# Heavy and light chain contacts on the S-layer homology domain-containing protein of Anaerophilus nitritogenes

The target is the S-layer homology domain-containing protein from Anaerophilus nitritogenes, possibly only one domain of it. Domains of this family commonly anchor proteins to the bacterial cell wall.

Target sequence: SGRSATVFDPNGNITREEMATIIGKVLTQKGKEKANVNELERFSDKINIAPWADENVSLCVKEKIINGMPDNTLMPKQNANRAQGAVMLYKLYQSIQ

The binder is an antibody Fv, a heavy and a light variable domain.

Starting design: VH: QVQLVQSGAEVKKPGSSVKVSCKASGGTDSLDQISWVRQAPGQGLEWMGWIQPSEMMTNYAQKFQGRVIITADESSNTAYMELNSLKSEDTAVYYCAKPSRTYKDPSTGRYFLTYDIWGQGTMVTVSS VL: DIVLTQTPLSLPVSLGDQASISCRSSQSVVLSNGIGLLHWYLQKPGQSPKLLIYKISDRFSGVPDRFSGSGSGTDFTLKISRVEAEDLGVYFCSQRGEGHTLTFGAGTKLELK

In silico complex, binder last:
């Protein structure tokens, strides 16, 4: 799709679902096929994922960039820290090789 | 069968920092969802935060935001809790705790976490 | 934030007595799917806490059957049918909230009269 980047938070915070959306768009640009939202079925908090993020979060799960917590929660609204962002970008790089 | 072994007692001056280690051994190699909990003398248990190394996530109790840093070194199977700008009120025993891998509720099919594995505790005394 | 309120804070007993400890949460700890996230710990003097009861009423491995947990909604109870010396210590109720935060009651000290 032609959706623009995630909404900018001028106070500097980005959520896990927002970061996953950025990563998912890059994966799609690099030729990865879109994932089915059924990739999210095991996560008990999937209802908390914004509808605009469903597809790209699903793709990040399919590509193992996001794996979730031991209780099968994804925590999509949790703020992502800089270290988490860097690891996700590294995983993205590995996925598109 | 998993054990958590913590570093030894420490005496610190106000304004300094402490870093307590928690080594997991004897079973699973996952440090996911290790929590840090402290107990001031004669008082109850107070959760400080958890770490999820597999997702590079931390979550800190609001009271400790900005002062606590929880990290993990997966190569040594050790988690750390660093508390900065120490005050006398930070005198406490600090515990690490780990949930069992998972529990699944057979009636709902959902998983939940139960903290059943605790370290022996590390006494940190903050005094001049 | 969920607040867990325990009563009593101190419970003097004689060995062999029945003991009952209450934990009240400021909001429900039972998820819409029926999972109760209310747990009980015992901390004996000089020791780290040990899990006693999880999911409101399930005894953890090795816990004697004289311990029982019950409750629903916001009100929960731990009972000890016949107190033994090894049961002395501080009992904490606990729950896991939003963001996987961990909350404890203030504790109930079970002690000899």
């Amino acid at each position: 799709s032609g959706r623009s980047a995630t909404v900018f938070d001028p106070n500097g915070n980005i959520t896990r679902e927002e970061m996953a959306t950025i990563i998912g768009k890059v994966l799609t640009q690099k030729g990865k096929e879109k994932a089915n939202v059924n990739e999210l079925e095991r996560f008990s908090d999937k209802i908390n994922i914004a509808p605009w993020a469903d597809e790209n979060v699903s793709l990040c799960v399919k590509e193992k960039i996001i794996n979730g917590m031991p209780d099968n929660t994804l925590m999509p609204k949790q703020n992502a820290n800089r270290a988490q962002g860097a690891v996700m970008l590294y995983k993205l790089y590995q996925s598109i090789q | 069968q998993v054990q958590l072994v913590q570093s030894g007692a420490e005496v610190k001056k106000p304004g300094s920092s402490v870093k307590v280690s928690c080594k997991a051994s004897g079973g699973t190699d996952s440090l996911d969802q290790i929590s840090w909990v402290r107990q001031a003398p004669g008082q109850g248990l107070e959760w400080m935060g958890w770490i999820q190394p597999s997702e590079m996530m931390t979550n800190y109790a609001q009271k400790f935001q900005g002062r606590v840093i929880i990290t993990a070194d997966e190569s040594s199977n050790t988690a750390y809790m660093e508390l900065n700008s120490l005050k006398s009120e930070d005198t406490a025993v600090y515990y690490c705790a780990k949930p069992s891998r998972t529990y699944k509720d057979p009636s709902t099919g959902r998983y939940f976490l139960t903290y059943d594995i605790w370290g022996q505790g590390t006494m940190v005394t903050v005094s001049s | 934030d969920i607040v867990l309120t325990q009563t009593p804070l101190s419970l003097p007993v004689s060995l062999g007595d029945q003991a009952s400890i209450s934990c009240r949460s400021s909001q429900s700890v039972v998820l819409s799917n029926g999972i109760g996230l209310l747990h009980w710990y015992l901390q004996k003097p000089g020791q780290s806490p040990k899990l006693l009861i999880y999911k409101i009423s399930d005894r953890f491995s090795g816990v004697p059957d004289r311990f029982s947990g019950s409750g629903s909604g916001t009100d929960f109870t731990l009972k000890i049918s016949r107190v033994e010396a090894e049961d002395l210590g501080v009992y904490f109720c606990s729950q896991r909230g939003e963001g996987h935060t961990l909350t404890f009651g203030a504790g109930t000290k079970l002690e000899l009269k």

Nothing here is measured: the structures are computed, and the effect of each substitution is inferred from how a structure prediction model rates the interface. Residues are numbered sequentially along each chain as shown, not by an antibody numbering scheme.

## The site and the starting contacts

The modelled site joins a loop running through target N67, G68, M69, P70, D71 and N72 to nearby helices that supply R16, A83, Q84 and V87. It offers exposed methionines and a proline, an acid at D71, a base at R16, and open backbone at N67 and G68.

The heavy chain covers most of this. In CDR-H2, W50 packs against target M69 and M75, and Q52 against M69 and P70. E55 forms a salt bridge with R16, while its side chain also hydrogen-bonds to the backbone of N67 and G68. M56 rests on A83, Q84 and V87, and M57 on R16, M75 and Q78. In CDR-H3, T102 meets P70, R110 meets S44, Y111 covers D71 and N72, and L113 sits on P70 and D71. The light chain contributes H100 in CDR-L3, which packs on M69 and M75 and hydrogen-bonds to D71.

Each trial below is made on the best design so far, called the parent. At first, the parent is the starting design.

## CDR-H3 at F112, CDR-H2 at E55

Trial 1 is heavy F112K. F112 lies in CDR-H3 and makes only slight contact with target D71. Computed binding drops sharply, and the parent stays. The model no longer settles on a dependable placement for the binder, so there are no new contacts to interpret. The small contact at D71 does not explain so large a loss; F112 may matter more to the loop's shape than to the target.

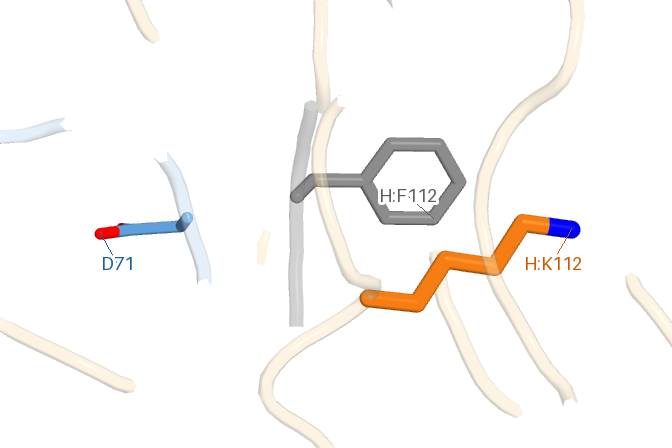
Heavy F112K beside target D71, with the old side chain in gray, the new one in orange and the target residue in blue. The close-ups each come from a single predicted structure, whose polar contacts are dashed; the description keeps to bonds found in a majority of the models.

Trial 2 joins two substitutions, heavy E55T/light H100N. In the parent, E55 holds R16 and the backbone of N67 and G68, while H100 packs on M69 and M75 and hydrogen-bonds to D71. The pair is predicted to bind far more weakly, and the parent is kept. No reliable pose remains. Threonine cannot replace glutamate's charge, and asparagine is smaller than histidine and not aromatic, but this trial cannot divide the loss between them.

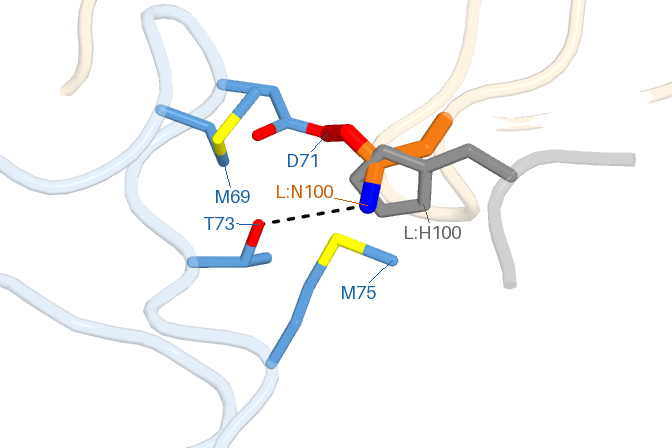
Light H100N, drawn with target M69, D71, T73 and M75.

Trial 3 returns to CDR-H3 with heavy F112A, removing the ring that lightly touches D71. The result is a large fall in computed binding, and the parent is unchanged. Again the predicted complex is not dependable. Lysine and alanine differ in charge and size, but both lack phenylalanine's aromatic ring, which is consistent with a structural role for F112.

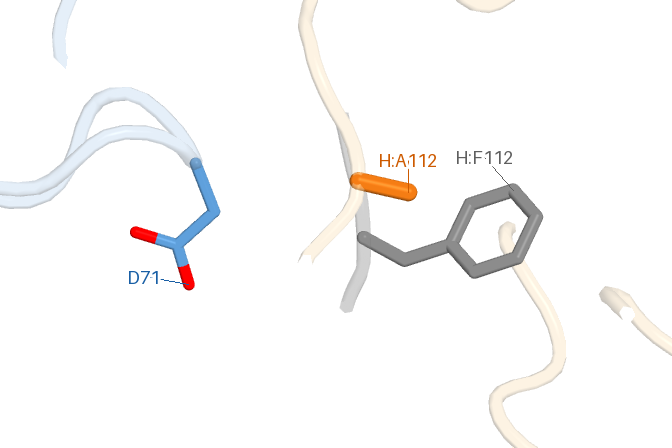
Heavy F112A, drawn with target D71.

Trial 4 is heavy E55K, which puts a positive charge where the parent has the negative partner of target R16. Predicted binding is much weaker, and the parent carries on. The model finds no trustworthy arrangement. Like charges repel, so lysine facing R16 is a likely reason.

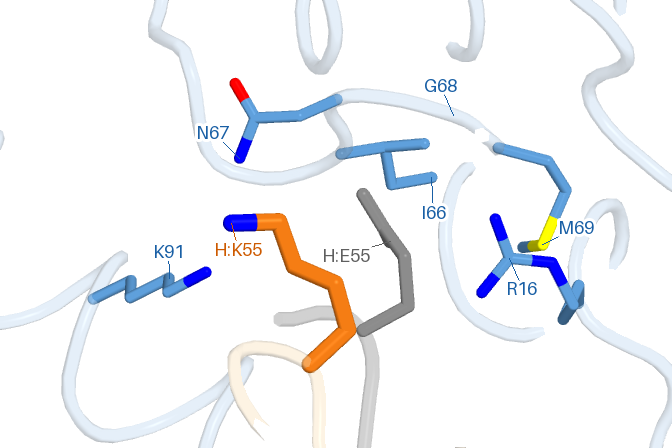
Heavy E55K, laid onto the parent's pose, near target R16, I66, N67, G68, M69 and K91.

Trial 5 is heavy E55R, which replaces the same salt bridge and backbone hydrogen bonds with a larger basic side chain. This too costs a great deal of computed binding, and the parent remains. No firm pose emerges. As with lysine, the probable problem is a positive charge set against R16.

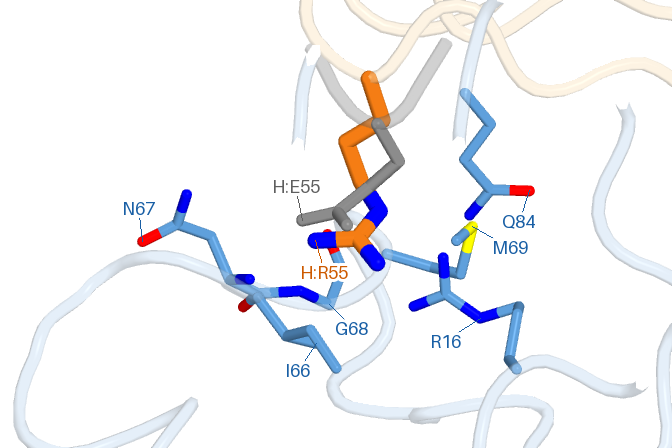
Heavy E55R, laid onto the parent's pose, near target R16, I66, N67, G68, M69 and Q84.

Trial 6 combines heavy E55D/L113G. E55 makes the contacts already described, and L113, in CDR-H3, packs on target P70 and D71. The double substitution is predicted to bind far more weakly, so neither change is carried forward. The placement is once more unreliable. Aspartate keeps the charge on a shorter side chain, while glycine removes leucine's greasy surface; either could contribute, and the trial does not separate them.

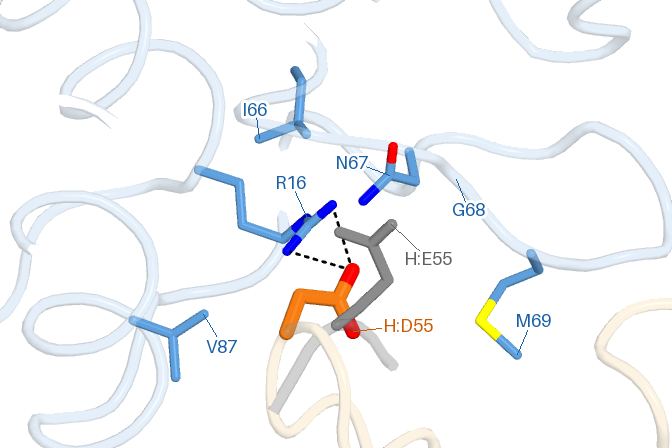
Heavy E55D, drawn with target R16, I66, N67, G68, M69 and V87.

Trial 7 is heavy E55L, similar in bulk to glutamate but uncharged and nonpolar. It replaces the side chain that bonds to R16, N67 and G68. Computed binding goes down by a large margin, leaving the parent in place. There is no settled pose to examine. Leucine can form neither the salt bridge nor the hydrogen bonds, which probably outweighs any gain in greasy surface.

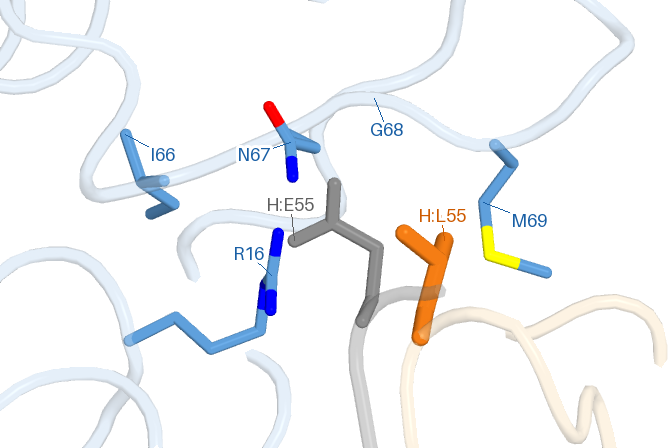
Heavy E55L, drawn with target R16, I66, N67, G68 and M69.

Trial 8 is heavy E55T, now without any light chain change. The old glutamate has the same three polar partners on the target. Binding is again predicted to be much weaker, and the parent holds. The model gives no dependable complex. Threonine is polar but short and uncharged, so it likely cannot stand in for glutamate at R16. This substitution alone brings a large loss, so trial 2 says little about light H100N.

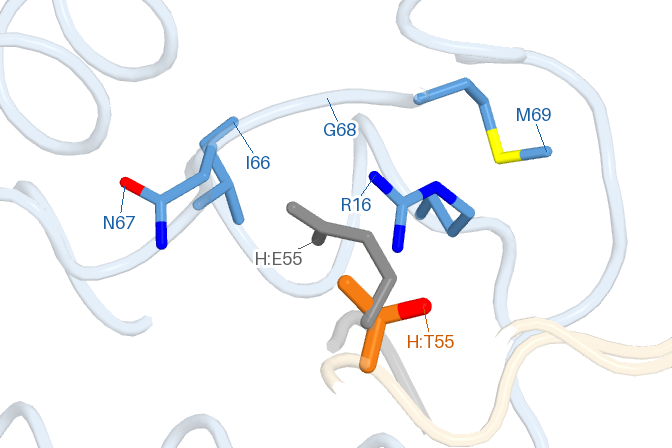
Heavy E55T, drawn with target R16, I66, N67, G68 and M69.

## CDR-H3 at T102 and Y111, with E55 again

Trial 9 is heavy T102D. T102 sits in CDR-H3 and packs on target P70. The variant is predicted to bind more weakly, a plain loss rather than a collapse, and the parent stays. D102 has no steady contact with the target, and Y111 loses its packing on D71 and N72. The backbone of heavy S54 gains a hydrogen bond to K91. A likely reason is that a negative charge suits neither nonpolar P70 nor the nearby acid D71.

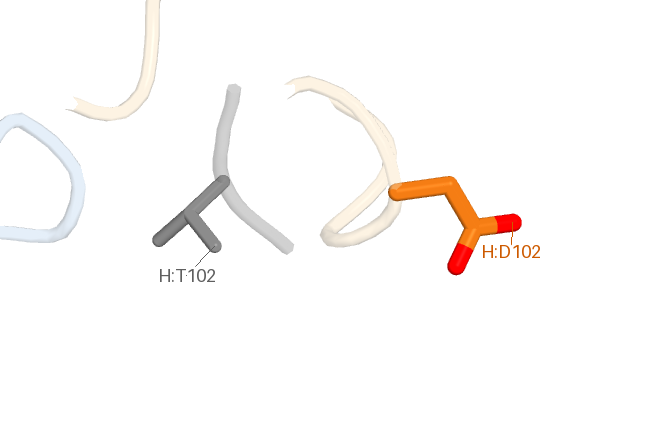
Heavy T102D, with the old binder laid onto the new pose and no target residue close enough to be drawn.

Trial 10 is heavy E55H, which tests a ring that can hydrogen-bond in place of the glutamate that pairs with R16 and bonds to N67 and G68. Computed binding falls a long way, and the parent is retained. No reliable pose survives. Histidine has no negative charge to offer R16, which probably matters more than its ability to hydrogen-bond.

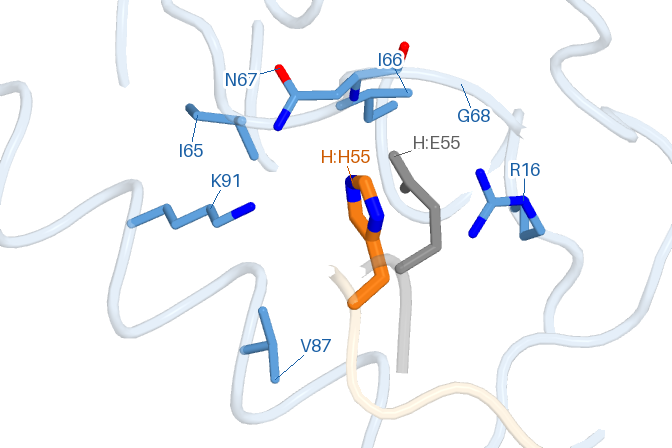
Heavy E55H, drawn with target R16, I65, I66, N67, G68, V87 and K91.

Trial 11 is heavy Y111W. In CDR-H3, Y111 packs on target D71 and N72. The larger aromatic residue lowers computed binding plainly, and the parent does not change. W111 still packs on both target residues, so the contacts do not account for the loss. Tryptophan's extra bulk may fit less comfortably here.

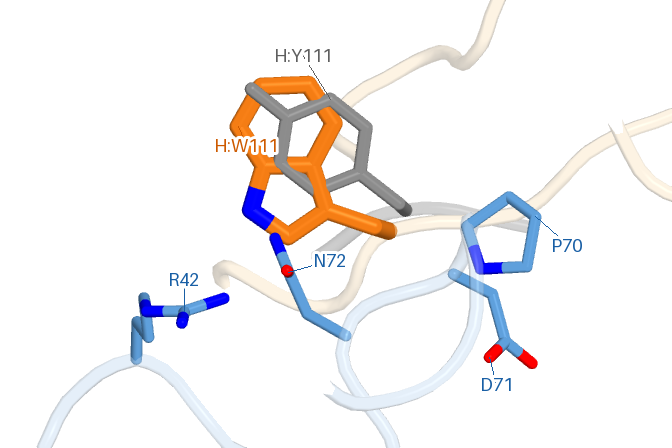
Heavy Y111W, drawn with target R42, P70, D71 and N72.

## CDR-H1 at position 33

Trial 12 is heavy Q33L. Q33 lies in CDR-H1 and only grazes target M69. The variant is predicted to bind more tightly, a clear improvement, and becomes the new parent. L33 now packs properly on M69. Elsewhere, the backbone of heavy T58 gains a hydrogen bond to Q78, while Y111 gives up its packing on N72 and keeps D71. Nonpolar leucine is probably a better match for methionine than polar glutamine is.

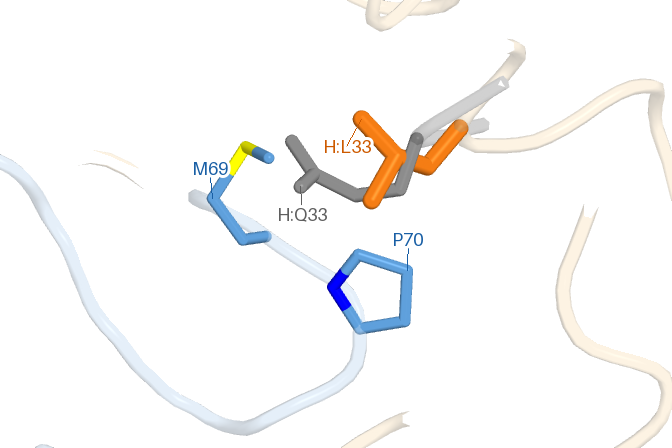
Heavy Q33L, drawn with target M69 and P70.

Trial 13 is heavy L33T, made on that new parent, where L33 packs on M69. Computed binding is about the same, so the substitution is not adopted and L33 stays. T33 also packs on M69. The side chain of heavy Q52 gains a hydrogen bond to the backbone of G68, and light H100 gains one to T73 but loses its packing on D71. These gains and losses may roughly cancel. The model evidently accepts threonine as well as leucine here.

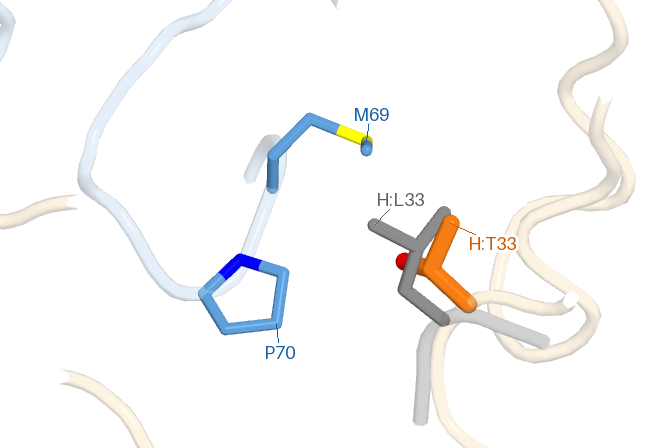
Heavy L33T, drawn with target M69 and P70.

## CDR-H3 at L113 and Y111

Trial 14 is heavy L113R, which replaces the leucine packed on target P70 and D71. Computed binding suffers a large drop, and the parent stands. The model offers no confident arrangement. Arginine's charge is opposite to that of D71, yet this does not rescue the variant; losing a nonpolar side chain beside P70 is a plausible reason.

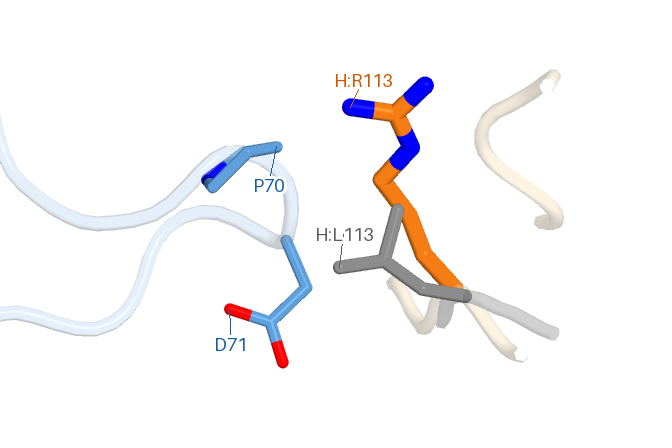
Heavy L113R, drawn with target P70 and D71.

Trial 15 is heavy Y111G. In the present parent, Y111 packs on D71. Without its side chain, the design is predicted to bind more weakly, to a plain degree, and it is set aside. G111 scarcely reaches D71, and the backbone of heavy M56 loses a hydrogen bond to N81. Several contacts appear elsewhere: L33 on P70, the Q52 side chain to the backbone of G68, and light H100 to T73. They do not make up the difference, perhaps because glycine leaves D71 without its aromatic cover.

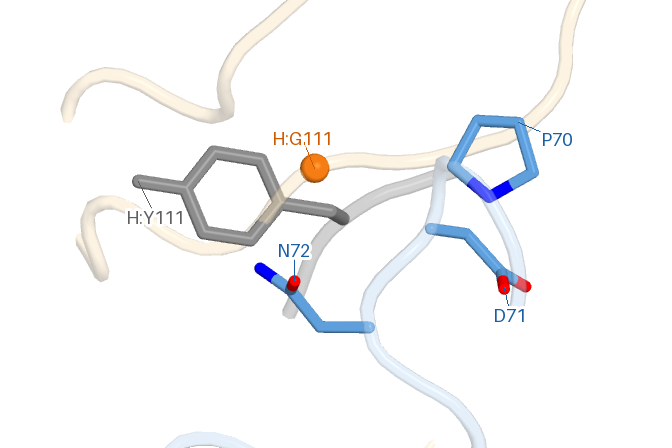
Heavy Y111G, drawn with target P70, D71 and N72.

## CDR-H3 at T102 with CDR-L3

Trial 16 pairs heavy T102P/light H100Y. In this parent, T102 only lightly touches P70 and D71, while H100 packs on M69 and D71 and hydrogen-bonds to D71. Computed binding goes up clearly, and both substitutions enter the new parent. P102 packs on P70. Y100 packs on M69, D71 and M75 and hydrogen-bonds to D71 and T73. Tyrosine's larger ring and its hydroxyl group suit this mix of greasy and polar neighbours, but the two changes arrive together, so neither can be credited alone.

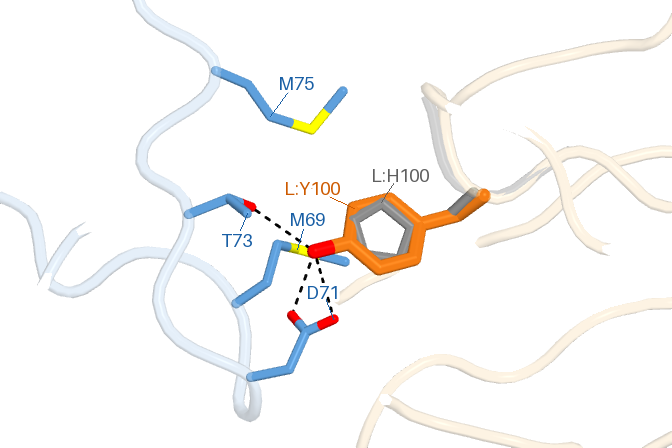
Light H100Y, drawn with target M69, D71, T73 and M75.

Trial 17 is light G99D, next to Y100 in CDR-L3. G99 just brushes target M75. The outcome is level with the parent, which therefore keeps glycine. D99 touches M75 no more than G99 did, although heavy M56 gains packing on Q84. With so little contact at this position, a small effect is unsurprising.

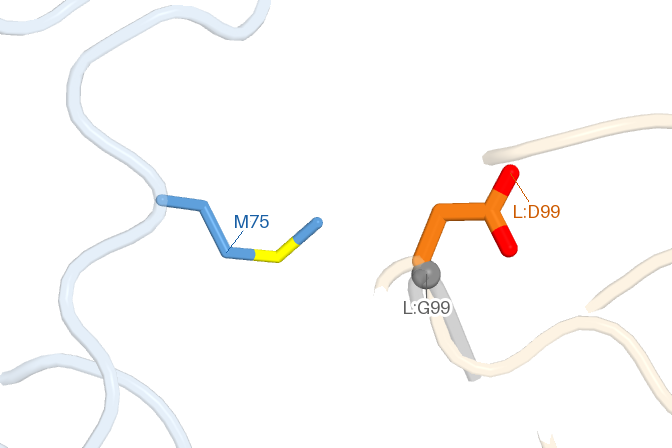
Light G99D, drawn with target M75.

## CDR-H1 at I34

Trial 18 is heavy I34V. I34 follows L33 in CDR-H1 and has no steady contact with the target. The slightly smaller side chain is predicted to give tighter binding, a clear step up, and V34 joins the parent. V34 does not touch the target either. The Q52 side chain gains a hydrogen bond to the backbone of G68, but the same bond appears in trials 13 and 15 without an improvement, so it is not a sufficient explanation. An indirect effect on how the loop sits is possible, but the contacts do not show it.

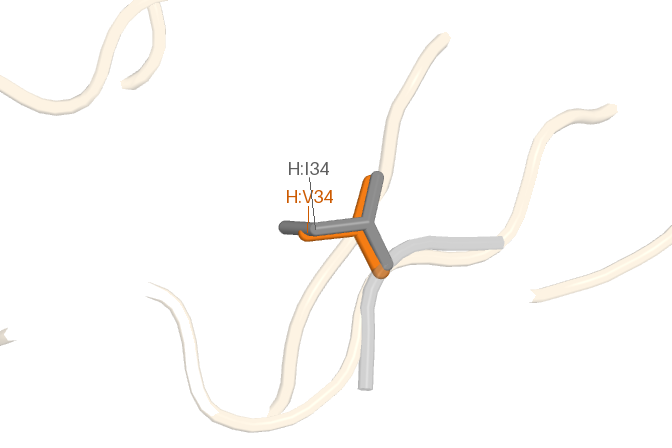
Heavy I34V, with no target residue close enough to be drawn.

## The best design

The best design overall is the parent after trial 18. It carries heavy Q33L/I34V/T102P and light H100Y, and is predicted to bind far more tightly than the starting design.

Final design: VH: QVQLVQSGAEVKKPGSSVKVSCKASGGTDSLDLVSWVRQAPGQGLEWMGWIQPSEMMTNYAQKFQGRVIITADESSNTAYMELNSLKSEDTAVYYCAKPSRPYKDPSTGRYFLTYDIWGQGTMVTVSS VL: DIVLTQTPLSLPVSLGDQASISCRSSQSVVLSNGIGLLHWYLQKPGQSPKLLIYKISDRFSGVPDRFSGSGSGTDFTLKISRVEAEDLGVYFCSQRGEGYTLTFGAGTKLELK

Its modelled interface is confident. Heavy E55 keeps its salt bridge with R16 and its hydrogen bonds to the backbone of N67 and G68. L33 and W50 cover M69, and light Y100 spans M69, D71 and M75 while hydrogen-bonding to D71 and T73. Light R96 forms a salt bridge with D71. Heavy P102 is not among the steady contacts in this final model, another reason to be cautious about its share of the gain in trial 16.

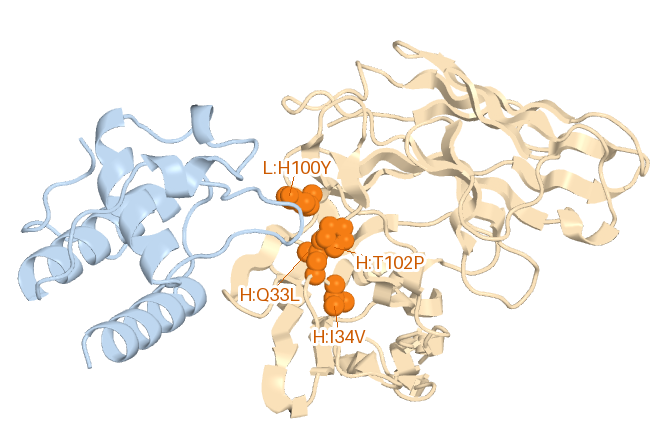
The whole final complex, with the target in pale blue, the binder in pale orange and the side chains that differ from the start as orange spheres.

## What this target wants from a binder

The predictions favor an acidic side chain of glutamate's length at heavy 55, facing target R16 and the backbone of N67 and G68. Lysine, arginine, leucine, threonine and histidine each bring a large predicted loss on their own. Aspartate was tried only alongside L113G, so its own effect remains open.

The greasy patch around M69, M75 and P70 favors nonpolar or aromatic partners. At heavy 33, leucine is predicted to improve on glutamine, and threonine does about as well as leucine. At heavy 113, leucine is the safe choice: arginine is predicted to be much worse, while glycine was tested only with E55D. W50, M56 and M57 also cover this side of the site, but they were never varied, so their importance is inferred from contacts alone.

Around D71, the predictions favor tyrosine at heavy 111, with both tryptophan and glycine expected to be weaker. Tyrosine at light 100 looks promising for its packing and hydrogen bonds, though it was tested only with T102P. At heavy 102, aspartate is best avoided, and proline shares the uncertainty of that pair.

Two positions warn against judging a residue by its contacts alone. Heavy F112 hardly touches the target, yet both replacements are predicted to be far worse, so it is best left as phenylalanine. Heavy 34 does not touch it at all, yet valine is predicted to be better than isoleucine. Light 99 appears tolerant, with glycine and aspartate about equal. For the next round, the predictions favor holding E55, F112, Y111 and L113 fixed, and testing T102P and H100Y separately.